# Nanobody substitutions against a phage ABA sandwich domain-containing protein

The target is a phage ABA sandwich domain-containing protein from Bacillales; the sequence shown may be one domain of it.

Target sequence: MNKTDSIARRILGWKLNRWDRWYDYEKGVFIHDSEFQPEQNLDHAMIIVEKLEEIGFSYTTNGVSEVSFNDVRAKGETLQQAIINAAYSIIEKISITESGRIWRQIC

Starting nanobody, numbered sequentially along the chain: QVQLVESGGGLVQAGGSLRLSCAASGSFISSSSGGWYRQAPGKQRELVAAIVRKNETVYADSVKGRFTLSRDNAKNTVYLQMNSLKPEDTAVYYCNVNSLRSYWGQGTQVTVSS

Co-folded model of the target and the binder:
Amino acid sequence: MNKTDSIARRILGWKLNRWDRWYDYEKGVFIHDSEFQPEQNLDHAMIIVEKLEEIGFSYTTNGVSEVSFNDVRAKGETLQQAIINAAYSIIEKISITESGRIWRQIC
Amino acid sequence: QVQLVESGGGLVQAGGSLRLSCAASGSFISSSSGGWYRQAPGKQRELVAAIVRKNETVYADSVKGRFTLSRDNAKNTVYLQMNSLKPEDTAVYYCNVNSLRSYWGQGTQVTVSS
Repeated sequence: MNKTDSIARRILGWKLNRWDRWYDYEKGVFIHDSEFQPEQNLDHAMIIVEKLEEIGFSYTTNGVSEVSFNDVRAKGETLQQAIINAAYSIIEKISITESGRIWRQIC
Repeated sequence: QVQLVESGGGLVQAGGSLRLSCAASGSFISSSSGGWYRQAPGKQRELVAAIVRKNETVYADSVKGRFTLSRDNAKNTVYLQMNSLKPEDTAVYYCNVNSLRSYWGQGTQVTVSS
């Protein structure tokens, strides 16, 4: 499972069905691959940022290649990759067992 | 079906100014992220300035204080005001606008002579 898939599952709360399609339970919609390509599309990467802010993280940038969510910092070759790397570092810092409740522990 | 038309590039002396424009076809620009990238010969394309959401902008450190990104939603146009230009700013400048898909302009040459 790549970083983007981990972010979709553990931060965005999406579920992957048996046909490898993402489902967003909050909105009740399926997510097509073309609708979530955050490595290449900054609008898609900002979906990750907005979700993390909703659950209490503070998003900041340093230039165009470094991103922080609270004290979790990461760099990337692009702004989108820095966002992905920082979000993935949050996942790695926190054991996730089942629900979206983990975000309250780190806020 | 979305086309981006860049204009405003050219030759300018160091210390001078240019204003780049990027006009999008249709009513596209208002809620999308977008901005300007540049690529100098032998270098990778780099982000210069972008509107990442609403009124949030990011600038490369090399252009902070000299370049200003703005957007005119009524004209569906993004502008890059470039002041105090340096020879190091010489590059092809590309407009990028994102929505469901990512769109790119053809590029406009900016040449800054010493």

Every structure and every outcome below was computed by a model that judges predicted interfaces; nothing was measured at the bench.

Mutant 1. Two substitutions, N98S and L100R, were made together in CDR3 of the starting nanobody, the first parent. Asn98 had packed on target Asn41 and Asp43. Leu100 had packed on target Glu35, and its backbone had hydrogen-bonded to target His44. The mutant was inferior by the score, so the parent stayed unchanged. The model did not settle on a dependable placement, so no new contacts can be read. Serine is smaller than asparagine and may have filled the space near Asn41 less well, but the pair alone cannot show which substitution did the harm.

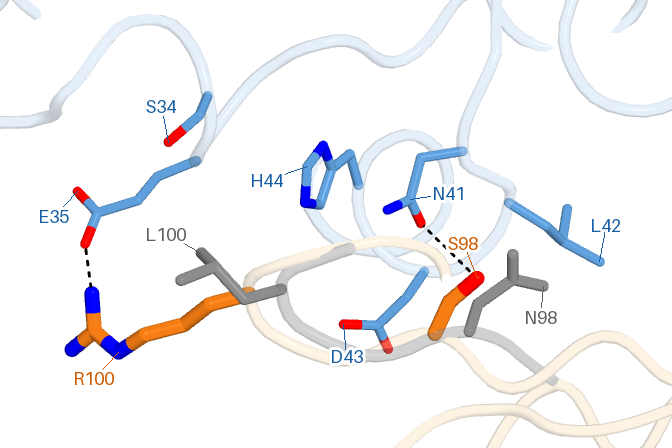
Close-up of L100R and N98S, with the old side chains in gray, the new ones in orange, and target residues Ser34, Glu35, Asn41, Leu42, Asp43 and His44 in blue. These views use one predicted model apiece and draw its polar contacts as dashes; only those that persist from model to model count as bonds in the text.

Mutant 2. V52L lengthened a side chain in CDR2. Val52 had packed on target Leu42, a helix residue. By the score, this mutant was also inferior to the parent, which was kept. No trustworthy contacts were predicted for Leu52. Both residues are nonpolar, so polarity does not explain the result; the extra size may have been hard to accommodate in the interface as it then stood.

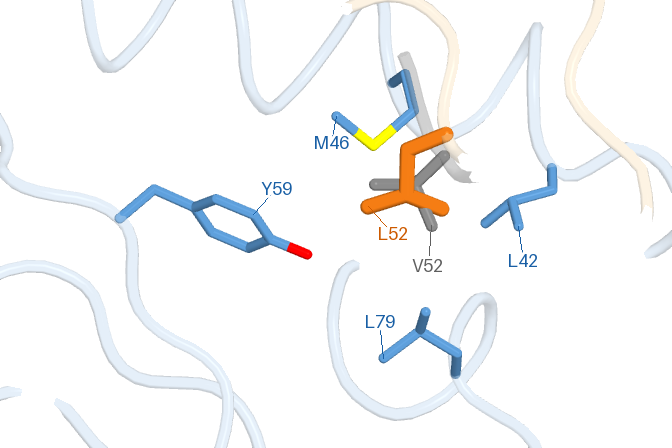
Close-up of V52L, with target residues Leu42, Met46, Tyr59 and Leu79.

Mutant 3. L100R was made alone, in the same CDR3 position as before. Leu100 had packed on target Glu35, with its backbone hydrogen-bonded to target His44. The mutant outperformed the parent in silico and became the new parent, carrying Arg100. The listed contacts did not change: Arg100 also packed on Glu35 and kept the backbone hydrogen bond to His44. The likely gain is one of charge, since a positive side chain suits an acidic neighbor better than a nonpolar one does. The result also points to N98S as the weaker half of Mutant 1, at least in that background.

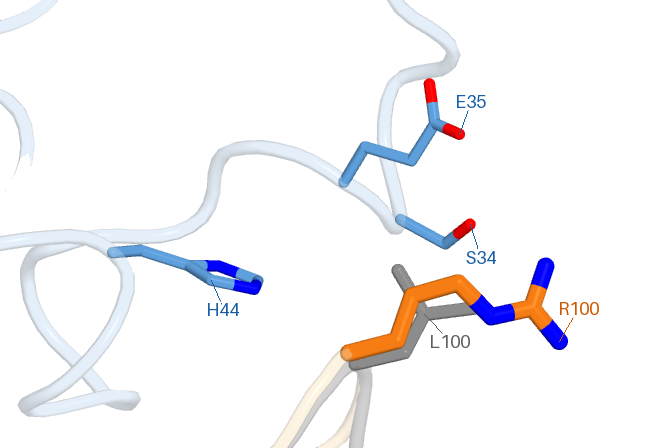
Close-up of L100R, with target residues Ser34, Glu35 and His44.

Mutant 4. A50P in CDR2 was combined with N98Y in CDR3. Ala50 had only grazed target Leu42, while Asn98 had packed on target Asn41 and Asp43. The mutant underperformed the parent by a wide margin in silico, and the parent was retained. Neither new residue received a reliable position. Tyrosine is much larger than asparagine and may have crowded this site, although A50P could equally have contributed.

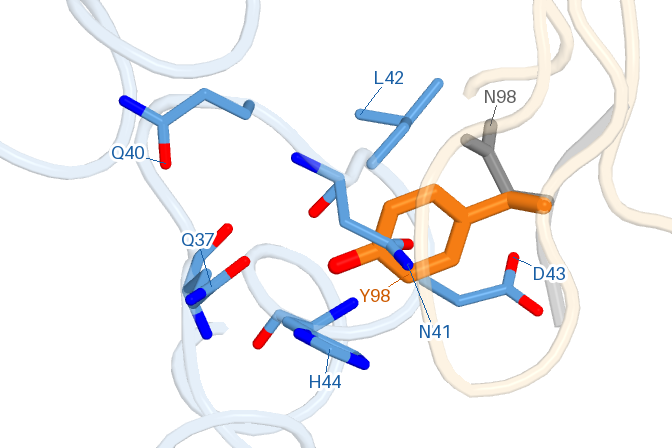
Close-up of N98Y laid onto the earlier design's pose, with target residues Gln37, Gln40, Asn41, Leu42, Asp43 and His44.

Mutant 5. R53H in CDR2 was paired with S102R in CDR3. Arg53 had packed on target Met46 and formed a salt bridge with target Glu53. The side chain of Ser102 had hydrogen-bonded to the backbone of target Gln40, and the residue had packed on target Asn41. The score placed this mutant far below the parent, which went forward as it was. The new contacts could not be read with any confidence. Histidine is shorter than arginine and less reliably charged, so it may have been a poor partner for Glu53; the share due to S102R is unknown.

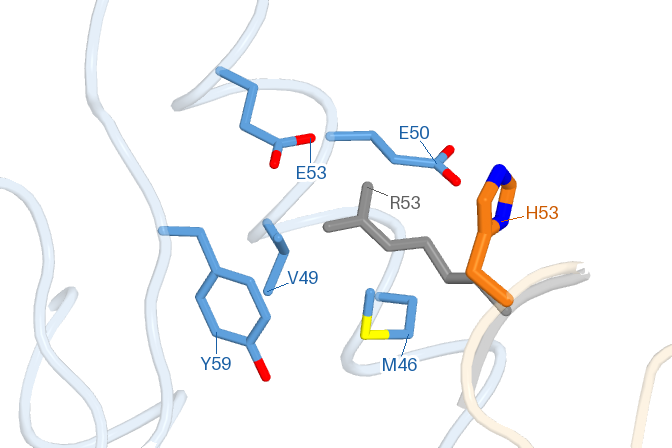
Close-up of R53H laid onto the earlier design's pose, with target residues Met46, Val49, Glu50, Glu53 and Tyr59.

Mutant 6. S32G in CDR1 accompanied N98H in CDR3. Ser32 had made only slight contact with target Asp43; Asn98 had packed on target Asn41 and Asp43. In silico the mutant was greatly inferior, and the parent remained in place. Its predicted interface was too uncertain to give contacts. Histidine, like the tyrosine tried earlier, puts a larger aromatic ring at position 98, and size is a plausible common problem. Each time, however, a second substitution was present.

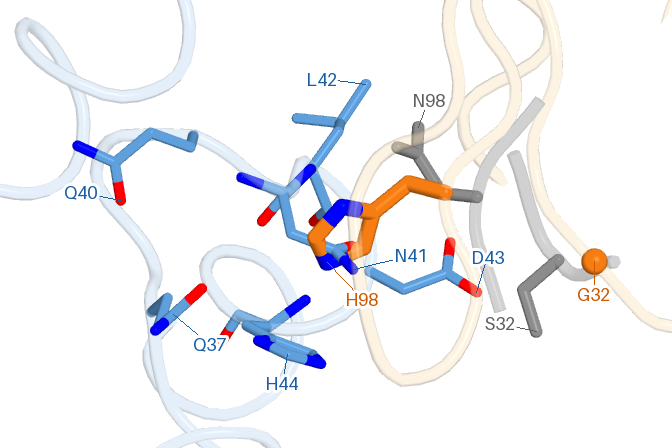
Close-up of N98H and S32G laid onto the earlier design's pose, with target residues Gln37, Gln40, Asn41, Leu42, Asp43 and His44.

Mutant 7. G34A added a single methyl group in CDR1. Gly34 had no steady contact with the target. The mutant was superior by the score, and Ala34 joined Arg100 in the new parent. Ala34 had no steady target contact either, so the contacts do not explain the improvement.

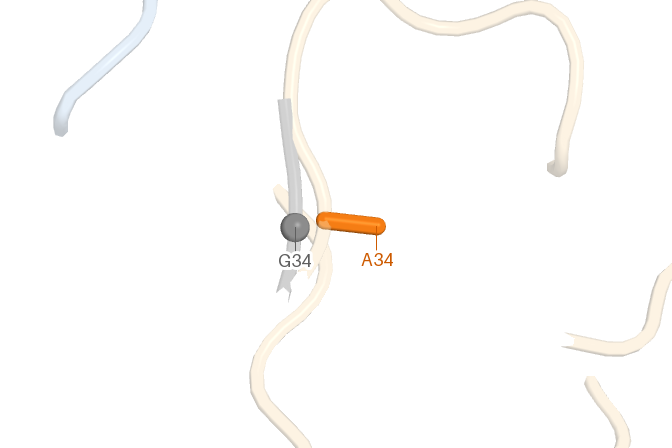
Close-up of G34A, where no target residue is close enough to be drawn.

Mutant 8. S33P in CDR1 was tested together with V52L in CDR2. Ser33 had packed on target Leu42 and hydrogen-bonded to target Asp43 through both its backbone and its side chain. Val52 had packed on target Leu42 and Met46. The mutant fell far short of the parent by the score and was set aside. No firm interface was predicted. Proline cannot replace the polar side chain of serine, so lost hydrogen bonding to Asp43 is one possible cause, but the two substitutions cannot be separated.

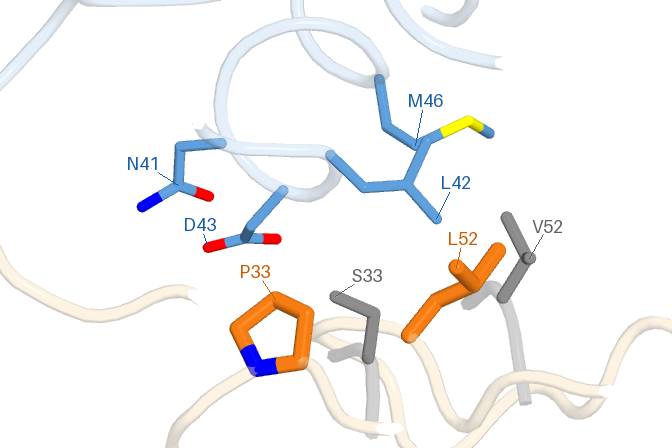
Close-up of S33P and V52L, with target residues Asn41, Leu42, Asp43 and Met46.

Mutant 9. S33P was now joined by E56L in CDR2. Ser33 still packed on target Leu42 and made its two hydrogen bonds to target Asp43, whereas Glu56 had no steady target contact. Again the mutant was much inferior in silico, leaving the parent as it was. The model gave neither residue a settled position. The loss of serine's polar group could again be involved, but E56L was untested on its own and cannot be excluded.

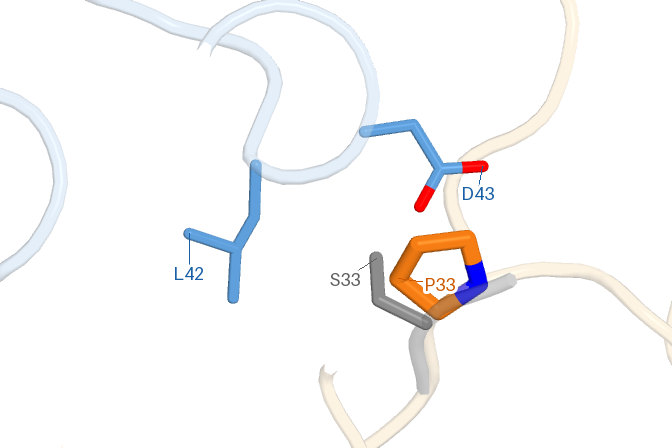
Close-up of S33P laid onto the earlier design's pose, with target residues Leu42 and Asp43.

Mutant 10. Three substitutions were combined: S33P in CDR1, with N98S and R101Y in CDR3. Ser33 had packed on target Leu42 and hydrogen-bonded twice to target Asp43. Asn98 had packed on target Asn41 and Asp43, and Arg101 had lightly touched target Asn41. This mutant outperformed the parent in silico, and all three substitutions were carried forward. Pro33 packed on Leu42 and Asp43, while Ser98 lay lightly against Asn41, Leu42 and Asp43. Tyr101 touched Ser34 and Asn41 of the target, and the binder's unchanged Val58 gained packing on target Thr61. Proline's nonpolar surface may suit Leu42, yet S33P had twice appeared in poor mutants, so its effect seems to depend on its companions.

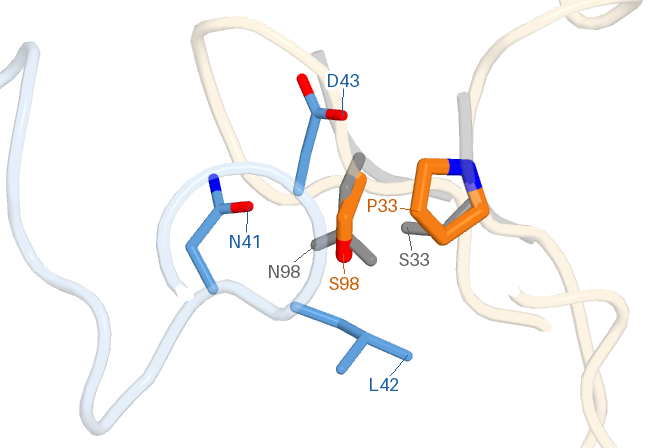
Close-up of S33P and N98S, with target residues Asn41, Leu42 and Asp43.

Mutant 11. R53P was made alone in CDR2. Arg53 had packed on target Met46 and paired with target Glu53 in a salt bridge. The outcome was far worse by the score, and the parent kept its arginine. Pro53 had no dependable predicted contacts. Proline carries no charge and so cannot form the salt bridge with Glu53, which is the simplest explanation.

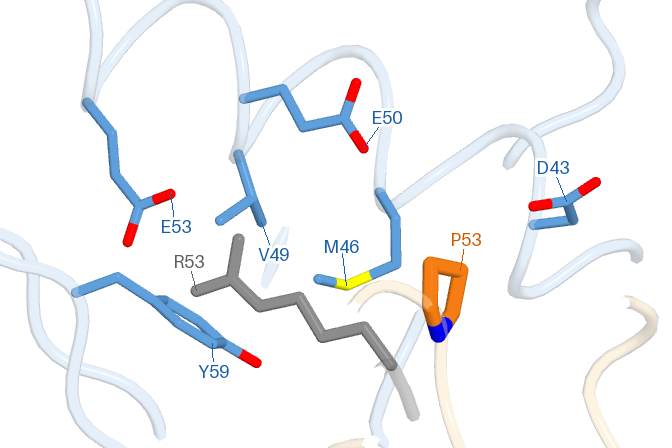
Close-up of R53P, with target residues Asp43, Met46, Val49, Glu50, Glu53 and Tyr59.

Mutant 12. V58M in CDR2 was combined with Y101M in CDR3. Val58 had packed on target Thr61, in a strand, and Val64, in a loop. Tyr101 had made light contact with target Ser34 and Asn41. The mutant greatly underperformed in silico, so neither methionine was kept. The prediction was too unsure to show new contacts. Methionine is longer than valine and may have fitted poorly beside Thr61 and Val64, but Y101M may also have mattered.

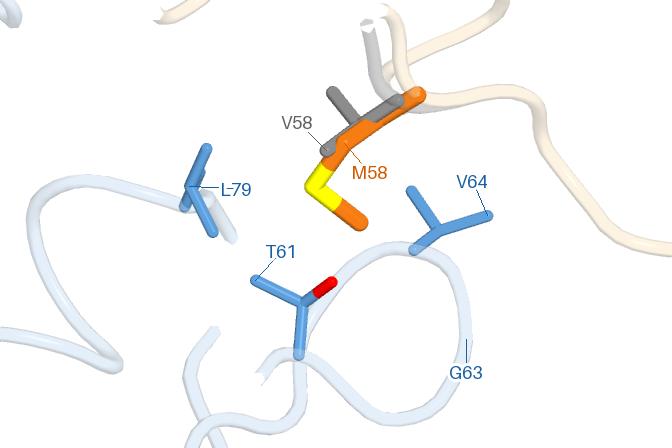
Close-up of V58M, with target residues Thr61, Gly63, Val64 and Leu79.

Mutant 13. R100L restored the original CDR3 residue in the current parent. Arg100 had packed on target Glu35 and formed a salt bridge with it, while its backbone hydrogen-bonded to target His44. By the score the mutant was far inferior, and Arg100 stayed. Leu100 was not placed reliably. Leucine has no charge to offer Glu35, which agrees with the gain seen when the opposite substitution was made alone.

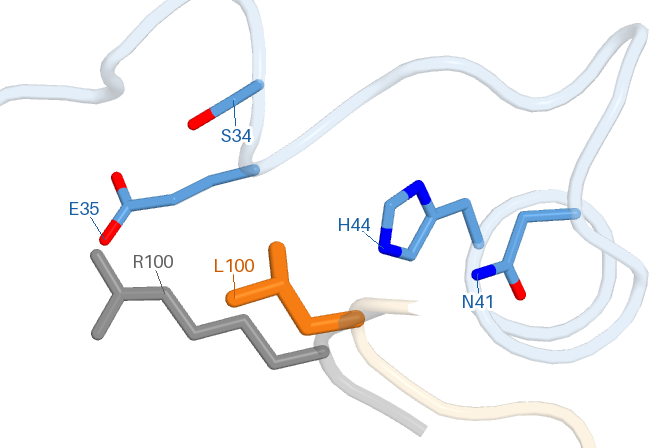
Close-up of R100L, with target residues Ser34, Glu35, Asn41 and His44.

Mutant 14. V52I in CDR2 was made with S98A in CDR3. Val52 had packed on target Leu42 and Met46; Ser98 had lightly touched target Asn41, Leu42 and Asp43. The mutant was level with the parent by the score, and the parent was retained. Ile52 packed on Leu42 but no longer on Met46, while Ala98 now packed on Leu42. One nonpolar contact was lost and another gained, which may account for the balance.

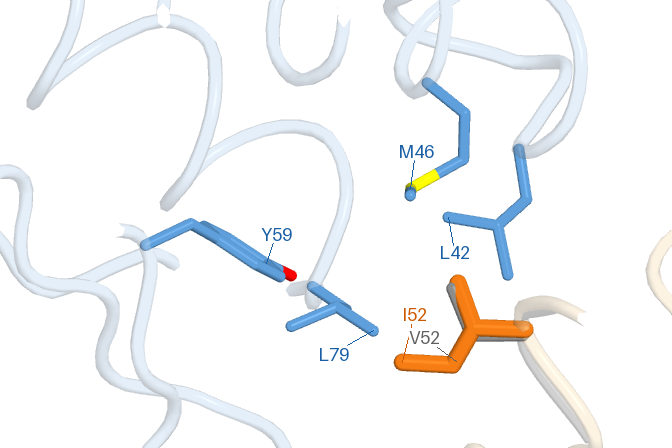
Close-up of V52I, with target residues Leu42, Met46, Tyr59 and Leu79.

Mutant 15. V52L returned, this time with S102N in CDR3. Val52 had packed on target Leu42 and Met46, and Ser102 had lightly touched target Gln40 and Asn41. The mutant was superior in silico, and both substitutions entered the parent. Leu52 packed on Leu42, Met46 and also Tyr59. The side chain of Asn102 hydrogen-bonded to the backbone of Gln40, and the residue packed on Asn41. The binder's Arg53 exchanged its salt bridge with target Glu53 for one with target Asp43, hydrogen-bonded to the Asp43 backbone and packed on Glu50. Leucine's greater nonpolar reach probably helped, but S102N shares the credit.

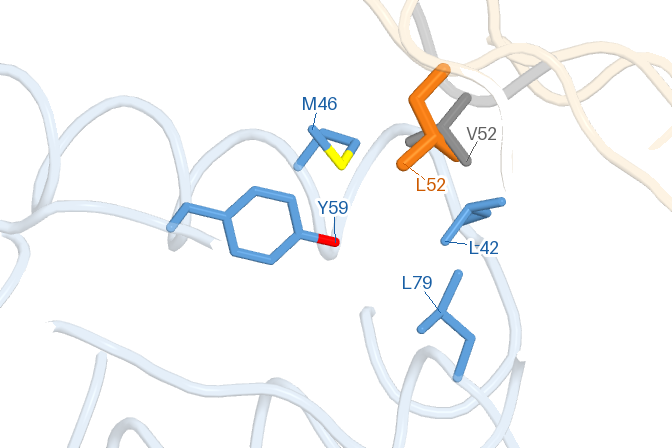
Close-up of V52L, with target residues Leu42, Met46, Tyr59 and Leu79.

Mutant 16. I29S in CDR1 was paired with E56L in CDR2. Ile29 had no steady target contact, and Glu56 had only brushed target Tyr59 and Thr61. The mutant outperformed the parent in silico, so Ser29 and Leu56 were carried forward. Ser29 remained without steady contact, whereas Leu56 packed on Tyr59. Leu52 added packing on target Leu79, and Arg53 returned to its salt bridge with Glu53, giving up its contacts with Asp43 and Glu50. A nonpolar side chain probably suits aromatic Tyr59 better than an acidic one, though the contribution of I29S was not isolated.

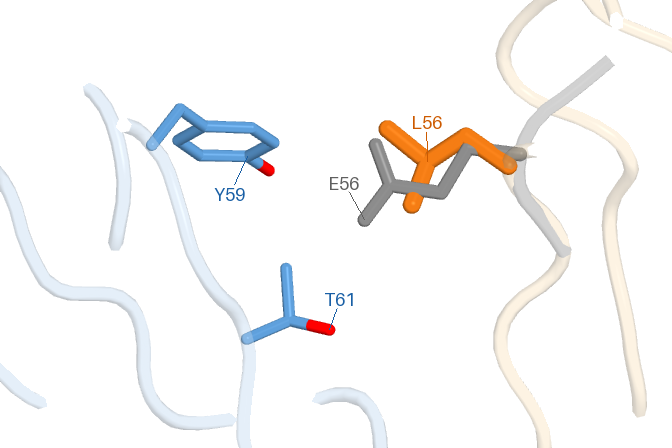
Close-up of E56L, with target residues Tyr59 and Thr61.

Mutant 17. P33K in CDR1 was combined with Y101T and N102S in CDR3. Pro33 had packed on target Leu42 and Asp43, and Tyr101 had lightly touched target Ser34 and Asn41. Asn102 had packed on target Asn41, with its side chain hydrogen-bonded to the Gln40 backbone. The mutant was far inferior by the score, and the parent was unchanged. None of the three new residues had a credible predicted position. Lysine is long and charged, a doubtful match for nonpolar Leu42, but the trio leaves the cause open.

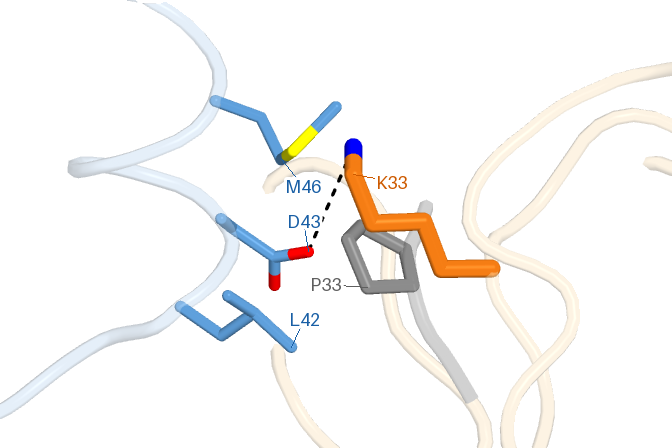
Close-up of P33K, with target residues Leu42, Asp43 and Met46.

Mutant 18. S98F was made alone in CDR3. Ser98 had packed on target Asp43. In silico the mutant underperformed severely, and serine was kept. The model found no reliable home for Phe98. A large, nonpolar aromatic ring is probably a poor match for a site beside acidic Asp43, and size alone could also be a problem.

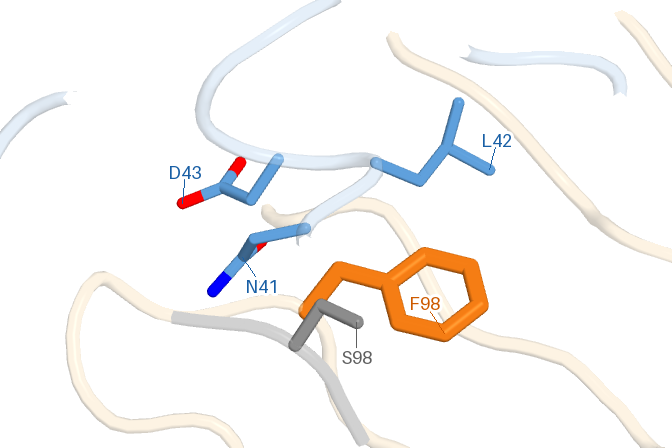
Close-up of S98F, with target residues Asn41, Leu42 and Asp43.

Mutant 19. F28I replaced an aromatic residue in CDR1 with a smaller nonpolar one. Phe28 had no steady contact with the target. The score was essentially unchanged, and the parent was kept. Ile28 had no steady contact either, which is consistent with a position that matters little to the predicted interface.

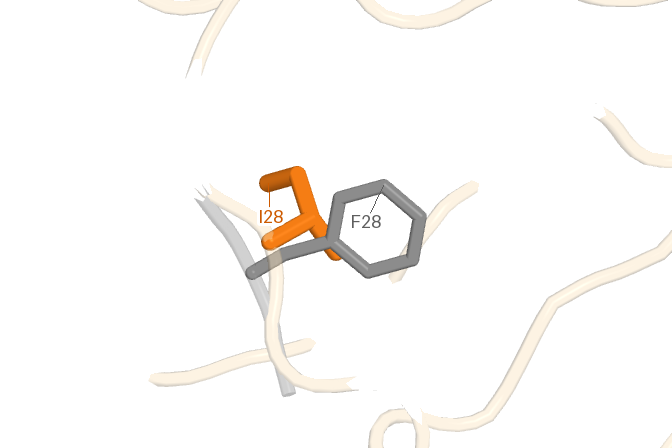
Close-up of F28I, where no target residue is close enough to be drawn.

The overall best was Mutant 16, which ranked far above the starting nanobody by the score. It carries I29S, S33P, G34A, V52L, E56L, N98S, L100R, R101Y and S102N.

Final nanobody: QVQLVESGGGLVQAGGSLRLSCAASGSFSSSSPAGWYRQAPGKQRELVAAILRKNLTVYADSVKGRFTLSRDNAKNTVYLQMNSLKPEDTAVYYCNVSSRYNYWGQGTQVTVSS

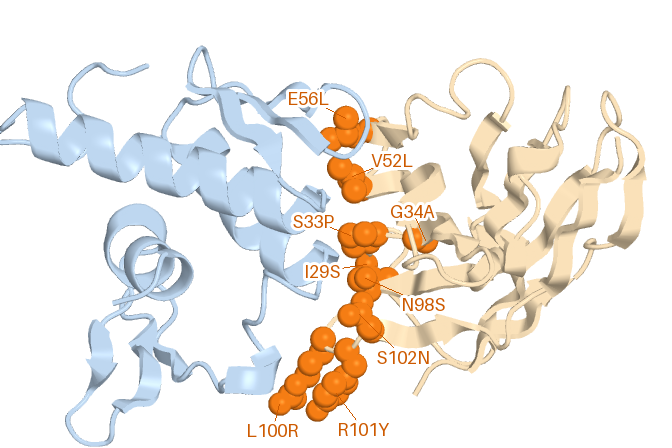
The whole final complex, with the target in pale blue, the binder in pale orange, and the side chains that differ from the start as orange spheres.

**What this target wants from a binder**

The predictions favor positive charge at two binder positions. Arg100 faces target Glu35, and single substitutions in both directions supported arginine over leucine. Arg53 packs on target Met46 and pairs with Glu53; proline alone was far worse there, and histidine also failed, though with a partner.

Between these charges, the predictions favor nonpolar side chains. Leu52 covers target Leu42, Met46 and Leu79, Leu56 packs on Tyr59, and Val58 sits against Thr61 and Val64. The binder's framework Leu47 adds packing on Val64 and Leu79. Context matters: V52L was worse alone in the starting nanobody but was part of a later gain, and E56L likewise appeared in both a poor mutant and a good one. Pro33, against Leu42 and Asp43, also succeeded only in certain company.

Near target Asn41 and Asp43, position 98 calls for a small side chain. Serine is in the best design and alanine was tolerated in a pair, while phenylalanine alone was far worse, and tyrosine and histidine failed in pairs. At position 102, a small polar residue such as asparagine can reach the Gln40 backbone; arginine failed there, but alongside R53H. The backbone of Ser99 adds hydrogen bonds to Asn41 and His44.

The things to avoid are therefore losing the charge at positions 53 and 100, and placing bulky rings at position 98. The benefit of G34A has no explanation in the contacts, a reminder that not every predicted gain comes from touching the target.